# Mutating a minibinder against a methyltransferase-type DNA-binding domain

The target is a methylated-DNA-[protein]-cysteine S-methyltransferase DNA binding domain-containing protein, and the binder is a 92-residue minibinder.

Target sequence: MKPFTERAVNIIADIPQGKVMTYGQIAELAGSPRAARQVVRILHSMSEKYKLPWHRVLNSKGEIGFRDEEQMMGQRLSLEAEGVHFIGNNRIELGKYQHHPESEWNTHTEVSIKQTENEGK

Starting binder sequence: SSPYFAEFMNEKDPELRELNEILKIGLTPAVEELKKRGASDEEIEDFLRREFKEAREDFEALKGGMKNIYLQVLRDELPENHPKIARDFINQ

Predicted structure:
């Protein structure tokens, strides 16, 4: 597996329930901002095999990209089941639901400290 | 419109025609940036042939609704990224 692909798969797999990311955001974090097209390819070819939460990936406007109503509603219902509220037929407020894993990467030491504190209390 | 895109605008397949129209709109600013930086006509033509070839290969590998998502990603990101696209091509 190419390093970009491996990073993208890991980023997608780690999107929390009730949160979303965009194709461009995933590409940038995986190391190639202009490779958002490859994130679409990765989701297409690898979601079933790796059980990726592809329903948590939206376009840059916070929209579900399917034109087919059945596919669009399927993704919408999956997100609604996770507590995501839509502000139209296919759009959400990204500021409310967008996951930012870069901050989590920078806090790995803090997570470790917090785990120790919880175990002691 | 820019003469560099003419070779891509005769596509008969409606889906590929839509792809090529999105690429033309999205890559026009990158072509203007390449011209501003002194790229030759041949360099601009080579840039576009690579971009259209890569996009077509990606698009043809996708199925169903993922094709529409690919088109949205291109439409949204090509204009935003045009300085980086042009810079990366020059630096190859």
């Amino acid at each position: 597996m190419k390093p970009f692909t491996e990073r993208a798969v890991n980023i997608i797999a780690d999107i929390p329930q009730g949160k979303v990311m965009t194709y461009g955001q995933i590409a940038e974090l995986a190391g190639s901002p202009r490779a958002a097209r490859q994130v679409v390819r990765i989701l297409h070819s690898m979601s079933e095999k790796y059980k990726l939460p592809w329903h948590r990936v939206l376009n840059s406007k916070g929209e579900i990209g399917f034109r087919d109503e059945e596919q669009m509603m399927g993704q919408r219902l999956s997100l609604e089941a996770e507590g995501v509220h839509f502000i139209g037929n296919n759009r959400i407020e990204l500021g409310k639901y967008q996951h930012h894993p870069e901050s989590e990467w920078n806090t790995h030491t803090e997570v470790s400290i917090k785990q120790t504190e919880n175990e002691g209390k | 419109s820019s003469p560099y895109f003419a070779e891509f605008m005769n596509e008969k397949d409606p889906e590929l025609r839509e792809l090529n129209e999105i690429l033309k709109i999205g890559l026009t600013p990158a072509v203007e940036e390449l011209k501003k930086r002194g790229a030759s006509d041949e360099e601009i033509e080579d840039f576009l042939r690579r971009e259209f070839k890569e996009a077509r290969e990606d698009f043809e590998a996708l199925k169903g609704g993922m094709k529409n998502i690919y088109l949205q990603v291109l439409r949204d990101e090509l204009p935003e990224n045009h300085p980086k696209i042009a810079r990366d091509f020059i630096n190859q």

The site on the target combines helices and loops. Arg34, Arg37, Arg41 and Arg67 give it positive charge, while Tyr23, Ala36, Val40, His44 and Phe66 offer surfaces to pack against. The binder approaches mainly with its fourth helix, helped by the third helix and the loop between them.

All structures and binding effects here come from computation rather than measurement. Each mutant is compared with the parent sequence, meaning the best design up to that point.

## A61N and K63R

A61N with K63R leaves predicted binding about the same, and the parent sequence stays. Binder position 61 only grazes the target as either Ala or Asn. In the adjoining loop, Arg63 keeps the backbone hydrogen bond that Lys63 makes to target His44, though it loses the packing. A backbone bond can plausibly survive a change of side chain.

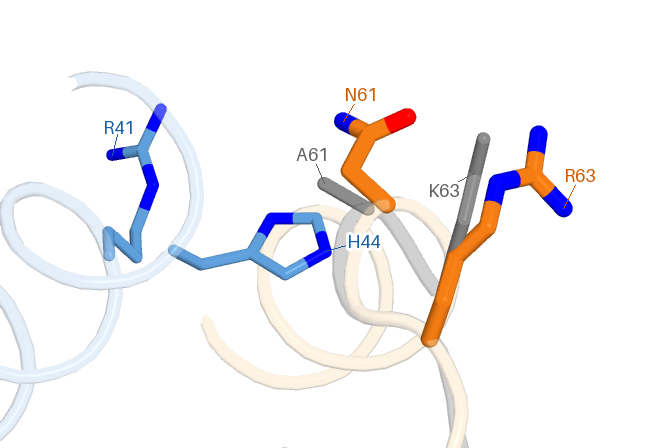
K63R and A61N near target Arg41 and His44, with old side chains in gray, new ones in orange and target residues in blue. Throughout, dashed lines are the polar contacts of just the one model drawn; the text counts only contacts that most of the models share.

## A61G and D88N

Combining A61G and D88N gives neither a predicted gain nor a loss, so neither is kept. Binder Gly61 remains at the edge of the interface, brushing target His44. Neutral Asn88, on helix 4, gives up the salt bridge from Asp88 to target Arg34, which suggests that this charge pair contributes little here.

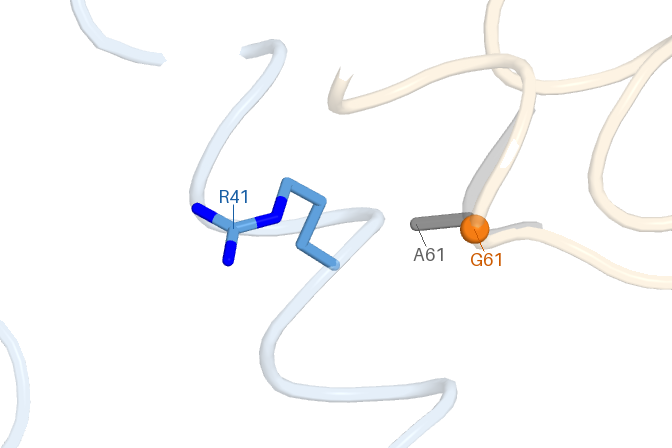
A61G shown with target Arg41.

## D58E and L62M

The D58E and L62M mutant is predicted to bind much like the parent sequence and does not replace it. On binder helix 3, the longer Glu58 retains the salt bridge to target Arg41 and also reaches Arg37 and Gln38. Binder Met62 covers target Val40, Arg41 and His44 just as leucine does. Both swaps preserve the chemistry, and the added polar contacts bring no evident benefit.

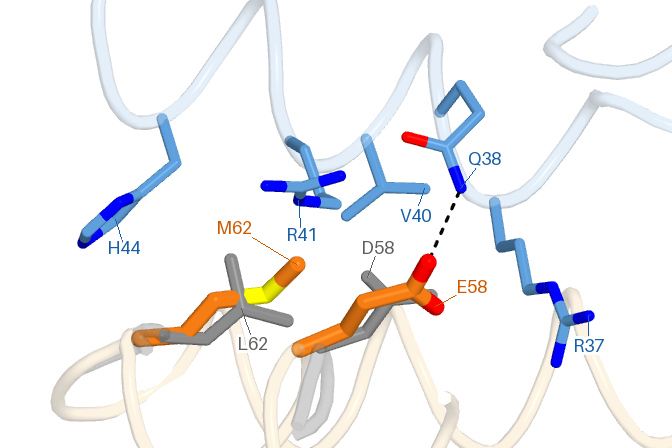
D58E and L62M beside target Arg37, Gln38, Val40, Arg41 and His44.

## E18P and E77Q

With E18P and E77Q, predicted binding again holds level, and the parent sequence is unchanged. Pro18, in binder helix 2, cannot form the salt bridge that Glu18 makes with target Arg67, so that bridge looks dispensable. On helix 4, binder Glu77 only skims target Ala36 in this parent sequence, and Gln77 rests against it more closely.

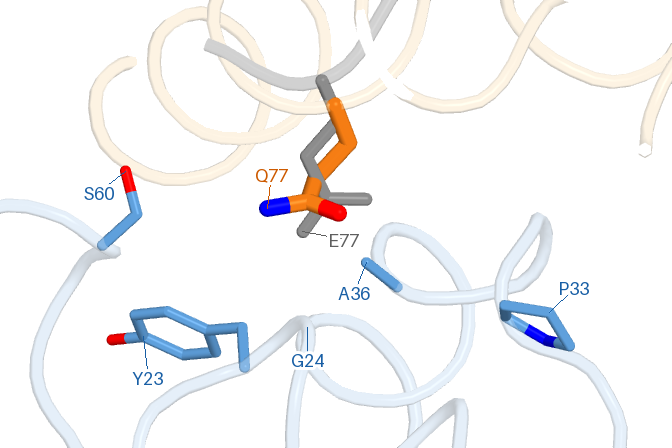
E77Q with target Tyr23, Pro33, Ala36 and Ser60 around it.

## I22V and E80K

I22V plus E80K produces a predicted gain, and this mutant becomes the parent sequence. Neither binder position, on helices 2 and 4 respectively, makes lasting contact with the target before or after. Elsewhere, binder Met66 loses its packing against target Val40. The contacts do not explain the gain, and neither mutation can be credited alone.

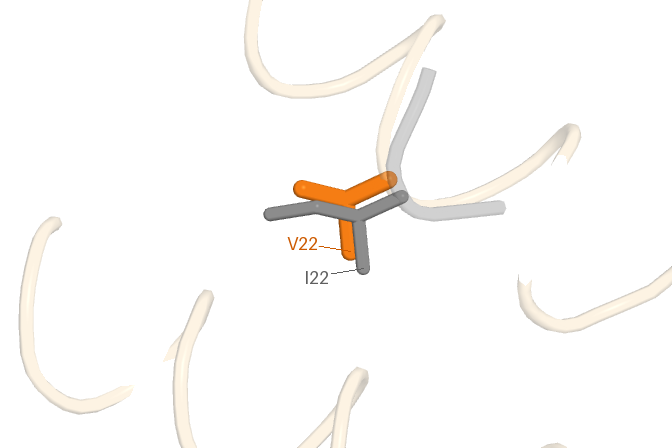
I22V, with no target residue near enough to draw.

## S2D and N68K

A predicted loss follows from S2D and N68K, and both are dropped. Binder position 2 stays clear of the target. On helix 4, binder Asn68 hydrogen-bonds to target Arg67, whereas Lys68 merely lies against it, and the salt bridge from binder Glu18 to that arginine also disappears. Replacing a hydrogen-bond acceptor with a positive side chain beside an arginine is a plausible cause, though it is not tested alone.

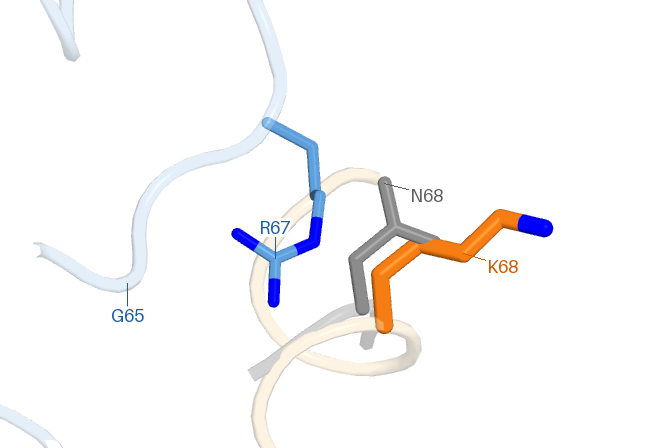
N68K next to target Gly65 and Arg67.

## P79M and R87E

P79M together with R87E yields a predicted gain, and both are carried forward. These helix 4 positions have no persistent target contact in either form. Removing a proline may steady the helix, and exchanging arginine for glutamate may suit the positive site, but both explanations are inferences.

The interface also shifts. Binder Glu77 gains a hydrogen bond to the backbone of target Ala36, and binder Arg75 no longer sits close to the like charge of target Arg67. Binder Leu62 and Val73 lose their packing on target Val40 and Arg37, respectively.

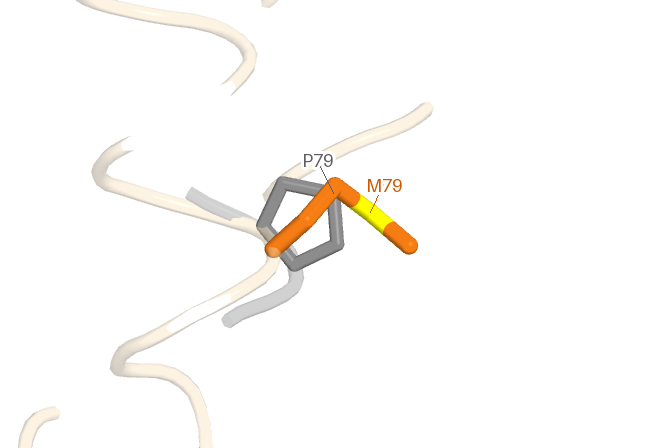
P79M, with no target residue within drawing range.

## L62N and E77F

L62N and E77F bring a large predicted loss, so the parent sequence stands. Binder Leu62 lies against target Arg41 and His44, while polar Asn62 hardly reaches the surface. By now binder Glu77 is well connected: it packs against target Arg34 and Arg37, forms a salt bridge with Arg37, and hydrogen-bonds to the backbone of Ala36 and Arg37. Phe77 retains only the packing. Either mutation could account for the loss.

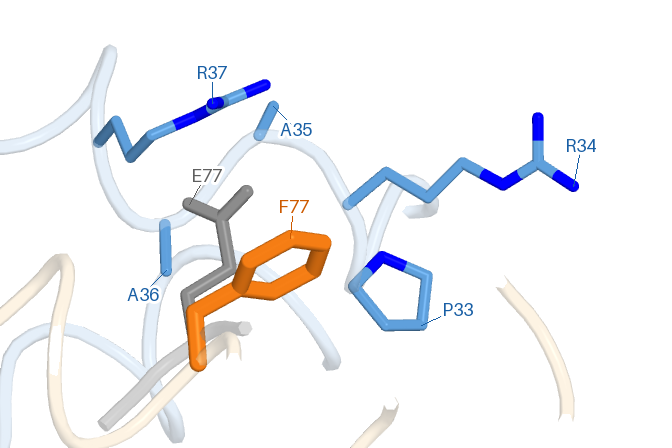
E77F against the target stretch from Pro33 to Arg37.

## G65P and L78Y

Pairing G65P with L78Y gives a predicted loss, and the pair is discarded. Both helix 4 positions actually gain contacts: binder Pro65 presses against target Phe66 and Gln71, and binder Tyr78 hydrogen-bonds to target Arg37. However, binder Glu77 loses its bond to the backbone of target Ala36. The larger side chains may shift how the helix sits, although the contacts alone do not settle this.

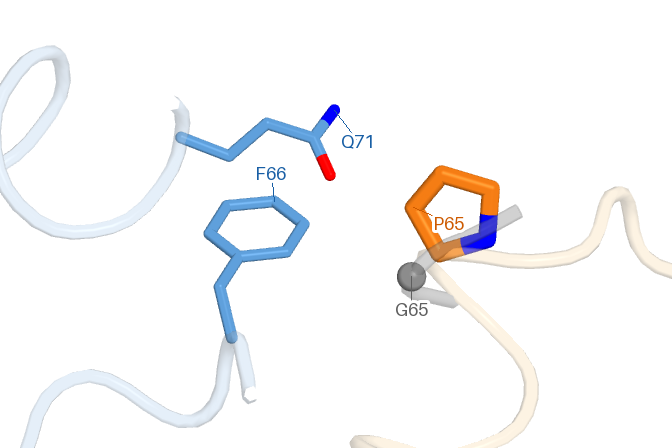
G65P facing target Phe66 and Gln71.

## E77K and K84R

For E77K with K84R, the predicted loss is large, and neither is retained. Binder Lys77 finds a hydrogen bond to the backbone of target Arg34, but puts positive charge beside target Arg37 where glutamate forms a salt bridge. The bridge from binder Glu51 to Arg37 goes too. Further along helix 4, Arg84 brings another positive charge close to target Arg34. Repulsion at both places is a likely explanation.

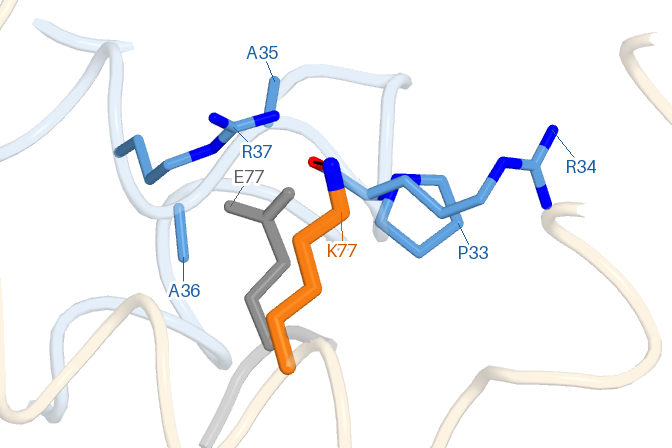
E77K alongside target Arg34, Ala36 and Arg37.

## I69K and E77R

The mutant carrying I69K and E77R shows a large predicted loss and is set aside. It has no reliably modelled binding arrangement, so only the old contacts can guide us. Binder Ile69, on helix 4, nestles among target Tyr23, Val40, Gly65 and Phe66, a largely nonpolar patch poorly suited to lysine. Binder Arg77 would also reverse the charge facing target Arg37.

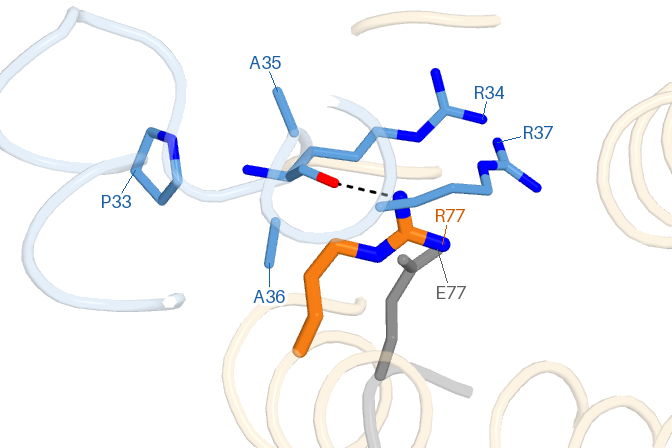
E77R and target residues Pro33 through Arg37.

## A55K and G65E

A55K and G65E cause a large predicted loss, leaving the parent sequence in place. The mutant's position on the target is too uncertain to read contacts from. In the parent sequence, binder Ala55 on helix 3 just reaches target Arg37, and binder Gly65 grazes target Phe66 and Gln71. Lysine might repel the arginine, and glutamate, like proline earlier, might crowd a spot better suited to glycine.

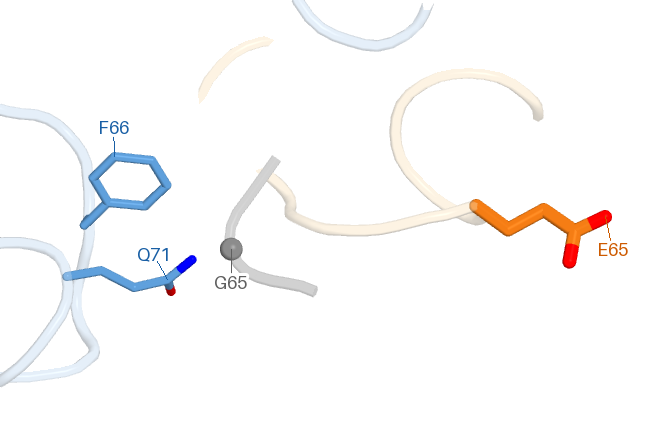
G65E near target Phe66 and Gln71, with the mutant laid onto the earlier design's pose.

## D58P and E77R

Introducing D58P and E77R leads to a large predicted loss, and neither goes forward. Binder Pro58 still touches target Arg41, but lacks the aspartate's salt bridge to it and its hydrogen bond to target Gln38. Proline may also distort helix 3. Binder Arg77 sets like charge against target Arg37, which again loses its bridge to binder Glu51. The mutant thus removes acidic partners from neighboring target arginines.

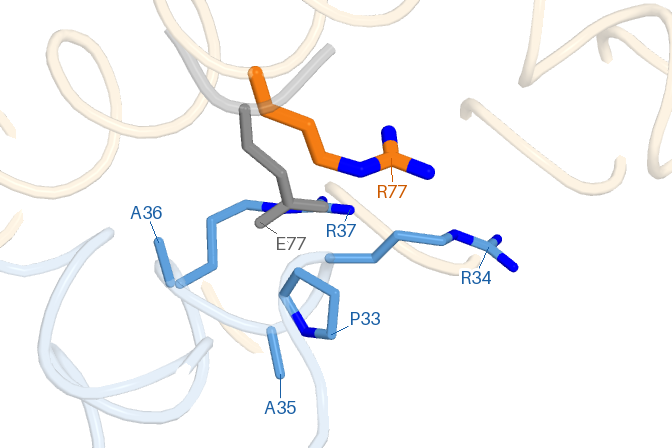
E77R shown with target Arg34, Ala36 and Arg37.

## Y70D and N81D

Y70D with N81D registers a large predicted loss and is not adopted. No dependable bound structure emerges. In the parent sequence, binder Tyr70 lies across target Arg37 and Val40, and binder Asn81 rests on target Arg34, both from helix 4. Aspartate cannot replace the broad face of a tyrosine ring, which may explain why adding negative charge does not help here despite the positive site.

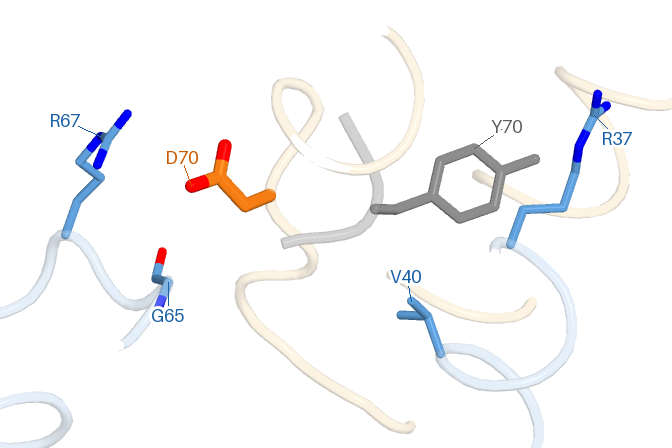
Y70D near target Arg37, Val40, Gly65 and Arg67, with the mutant superimposed on the earlier design's pose.

## E77L and K84E

The result for E77L and K84E is a predicted loss, so the parent sequence remains. Binder Leu77 keeps the packing against target Arg34 and Arg37 but cannot make glutamate's hydrogen bonds or salt bridge. Binder Glu84 settles against target Arg34, and binder Glu54 picks up a bridge to target Arg37. These additions may offset part of the cost.

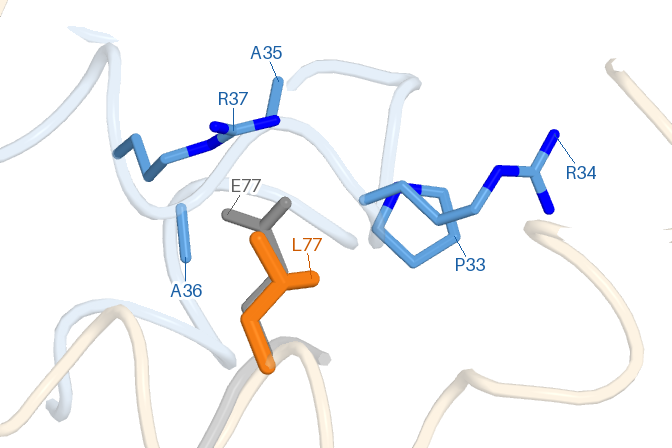
E77L beside the target segment from Pro33 to Arg37.

## L62I and E77I

L62I and E77I also amount to a predicted loss and are left behind. Binder Ile62 preserves leucine's contacts with target Arg41 and His44. Binder Ile77 packs against target Ala36 and Arg37 without any polar bonds, while binder Glu54 again bridges to Arg37. Position 77 is the likelier cause. Glutamine's earlier neutral result fits this reading, since it came when Glu77 was hardly engaged.

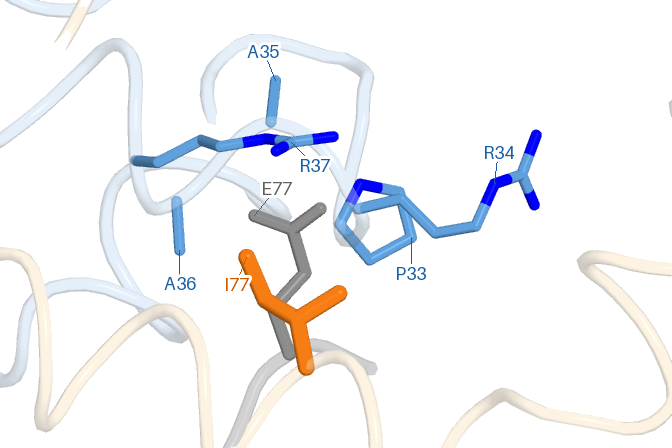
E77I next to target Arg34, Ala36 and Arg37.

## V73A and L74M

Making V73A and L74M gives a predicted loss, and the parent sequence is kept. On helix 4, binder Val73 touches target Tyr23, Ala36 and Val40, but the shorter Ala73 no longer reaches Val40. Binder Met74 lies against target Arg37 as leucine does. A gap in the nonpolar packing at position 73 is the more plausible explanation.

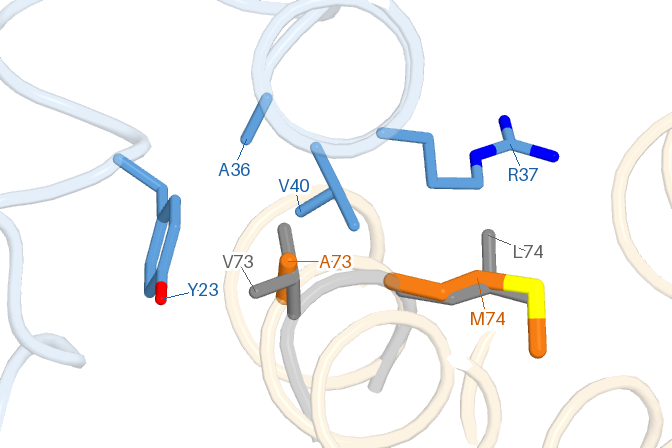
V73A and L74M among target Tyr23, Ala36, Arg37 and Val40.

## L62A and N68S

With L62A and N68S comes a large predicted loss, and neither is kept. Binder Ala62 loses leucine's packing on target Arg41 and only brushes His44, while binder Asp58 loses its hydrogen bond to target Gln38. Binder Ser68 preserves asparagine's bond to the backbone of target Gly65 and adds one to Arg67. Suspicion therefore falls on position 62, where asparagine also gave up packing.

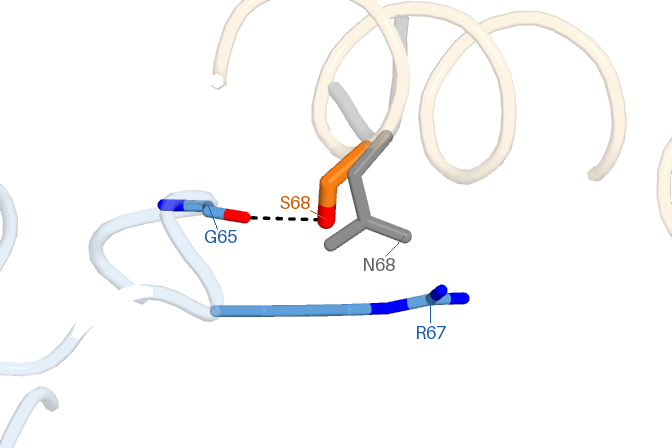
N68S beside target Gly65 and Arg67.

## The resulting design

The best design overall carries I22V, E80K, P79M and R87E. It shows a large predicted gain over the start and has a confidently modelled interface, although none of these mutated residues makes steady contact with the target.

Final binder sequence: SSPYFAEFMNEKDPELRELNEVLKIGLTPAVEELKKRGASDEEIEDFLRREFKEAREDFEALKGGMKNIYLQVLRDELMKNHPKIAEDFINQ

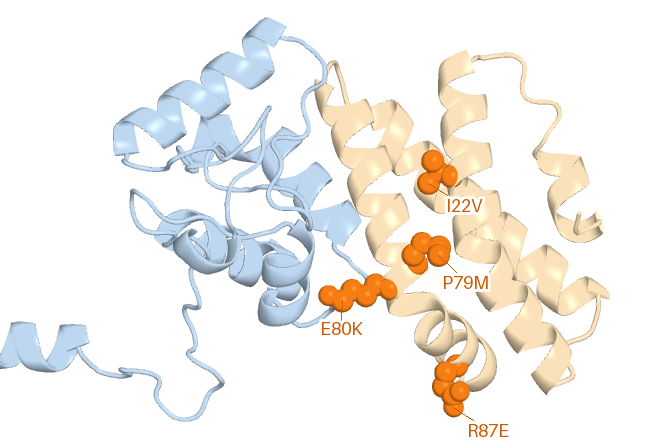
The whole final complex, with the target in pale blue, the binder in pale orange and side chains that differ from the start as orange spheres.

## What this target wants from a binder

The predictions favor a nonpolar face on helix 4, with binder Ile69, Tyr70 and Val73 covering the patch around target Tyr23, Ala36 and Val40. Binder position 62 appears to need a sizeable hydrophobic side chain, such as leucine or methionine, against target Arg41 and His44. Binder Met66 and Leu74 extend this packing, and Asn68, Gln72 and Asp76 hydrogen-bond to the target's loop at Asn59, Ser60 and Gly65, though several of these were never varied.

Around that face, the predictions favor well-placed acids: glutamate at binder position 77 for target Arg37 and the nearby backbone, and aspartate or glutamate at 58 for target Arg41. The salt bridges from binder positions 18 and 88 seem less important.

They disfavor new positive charges beside the target's arginines, small or charged replacements in the nonpolar face, and added bulk at binder Gly65. Since mutations came in pairs, these individual preferences remain inferences. Positions away from the interface also deserve attention, as both predicted gains arose there.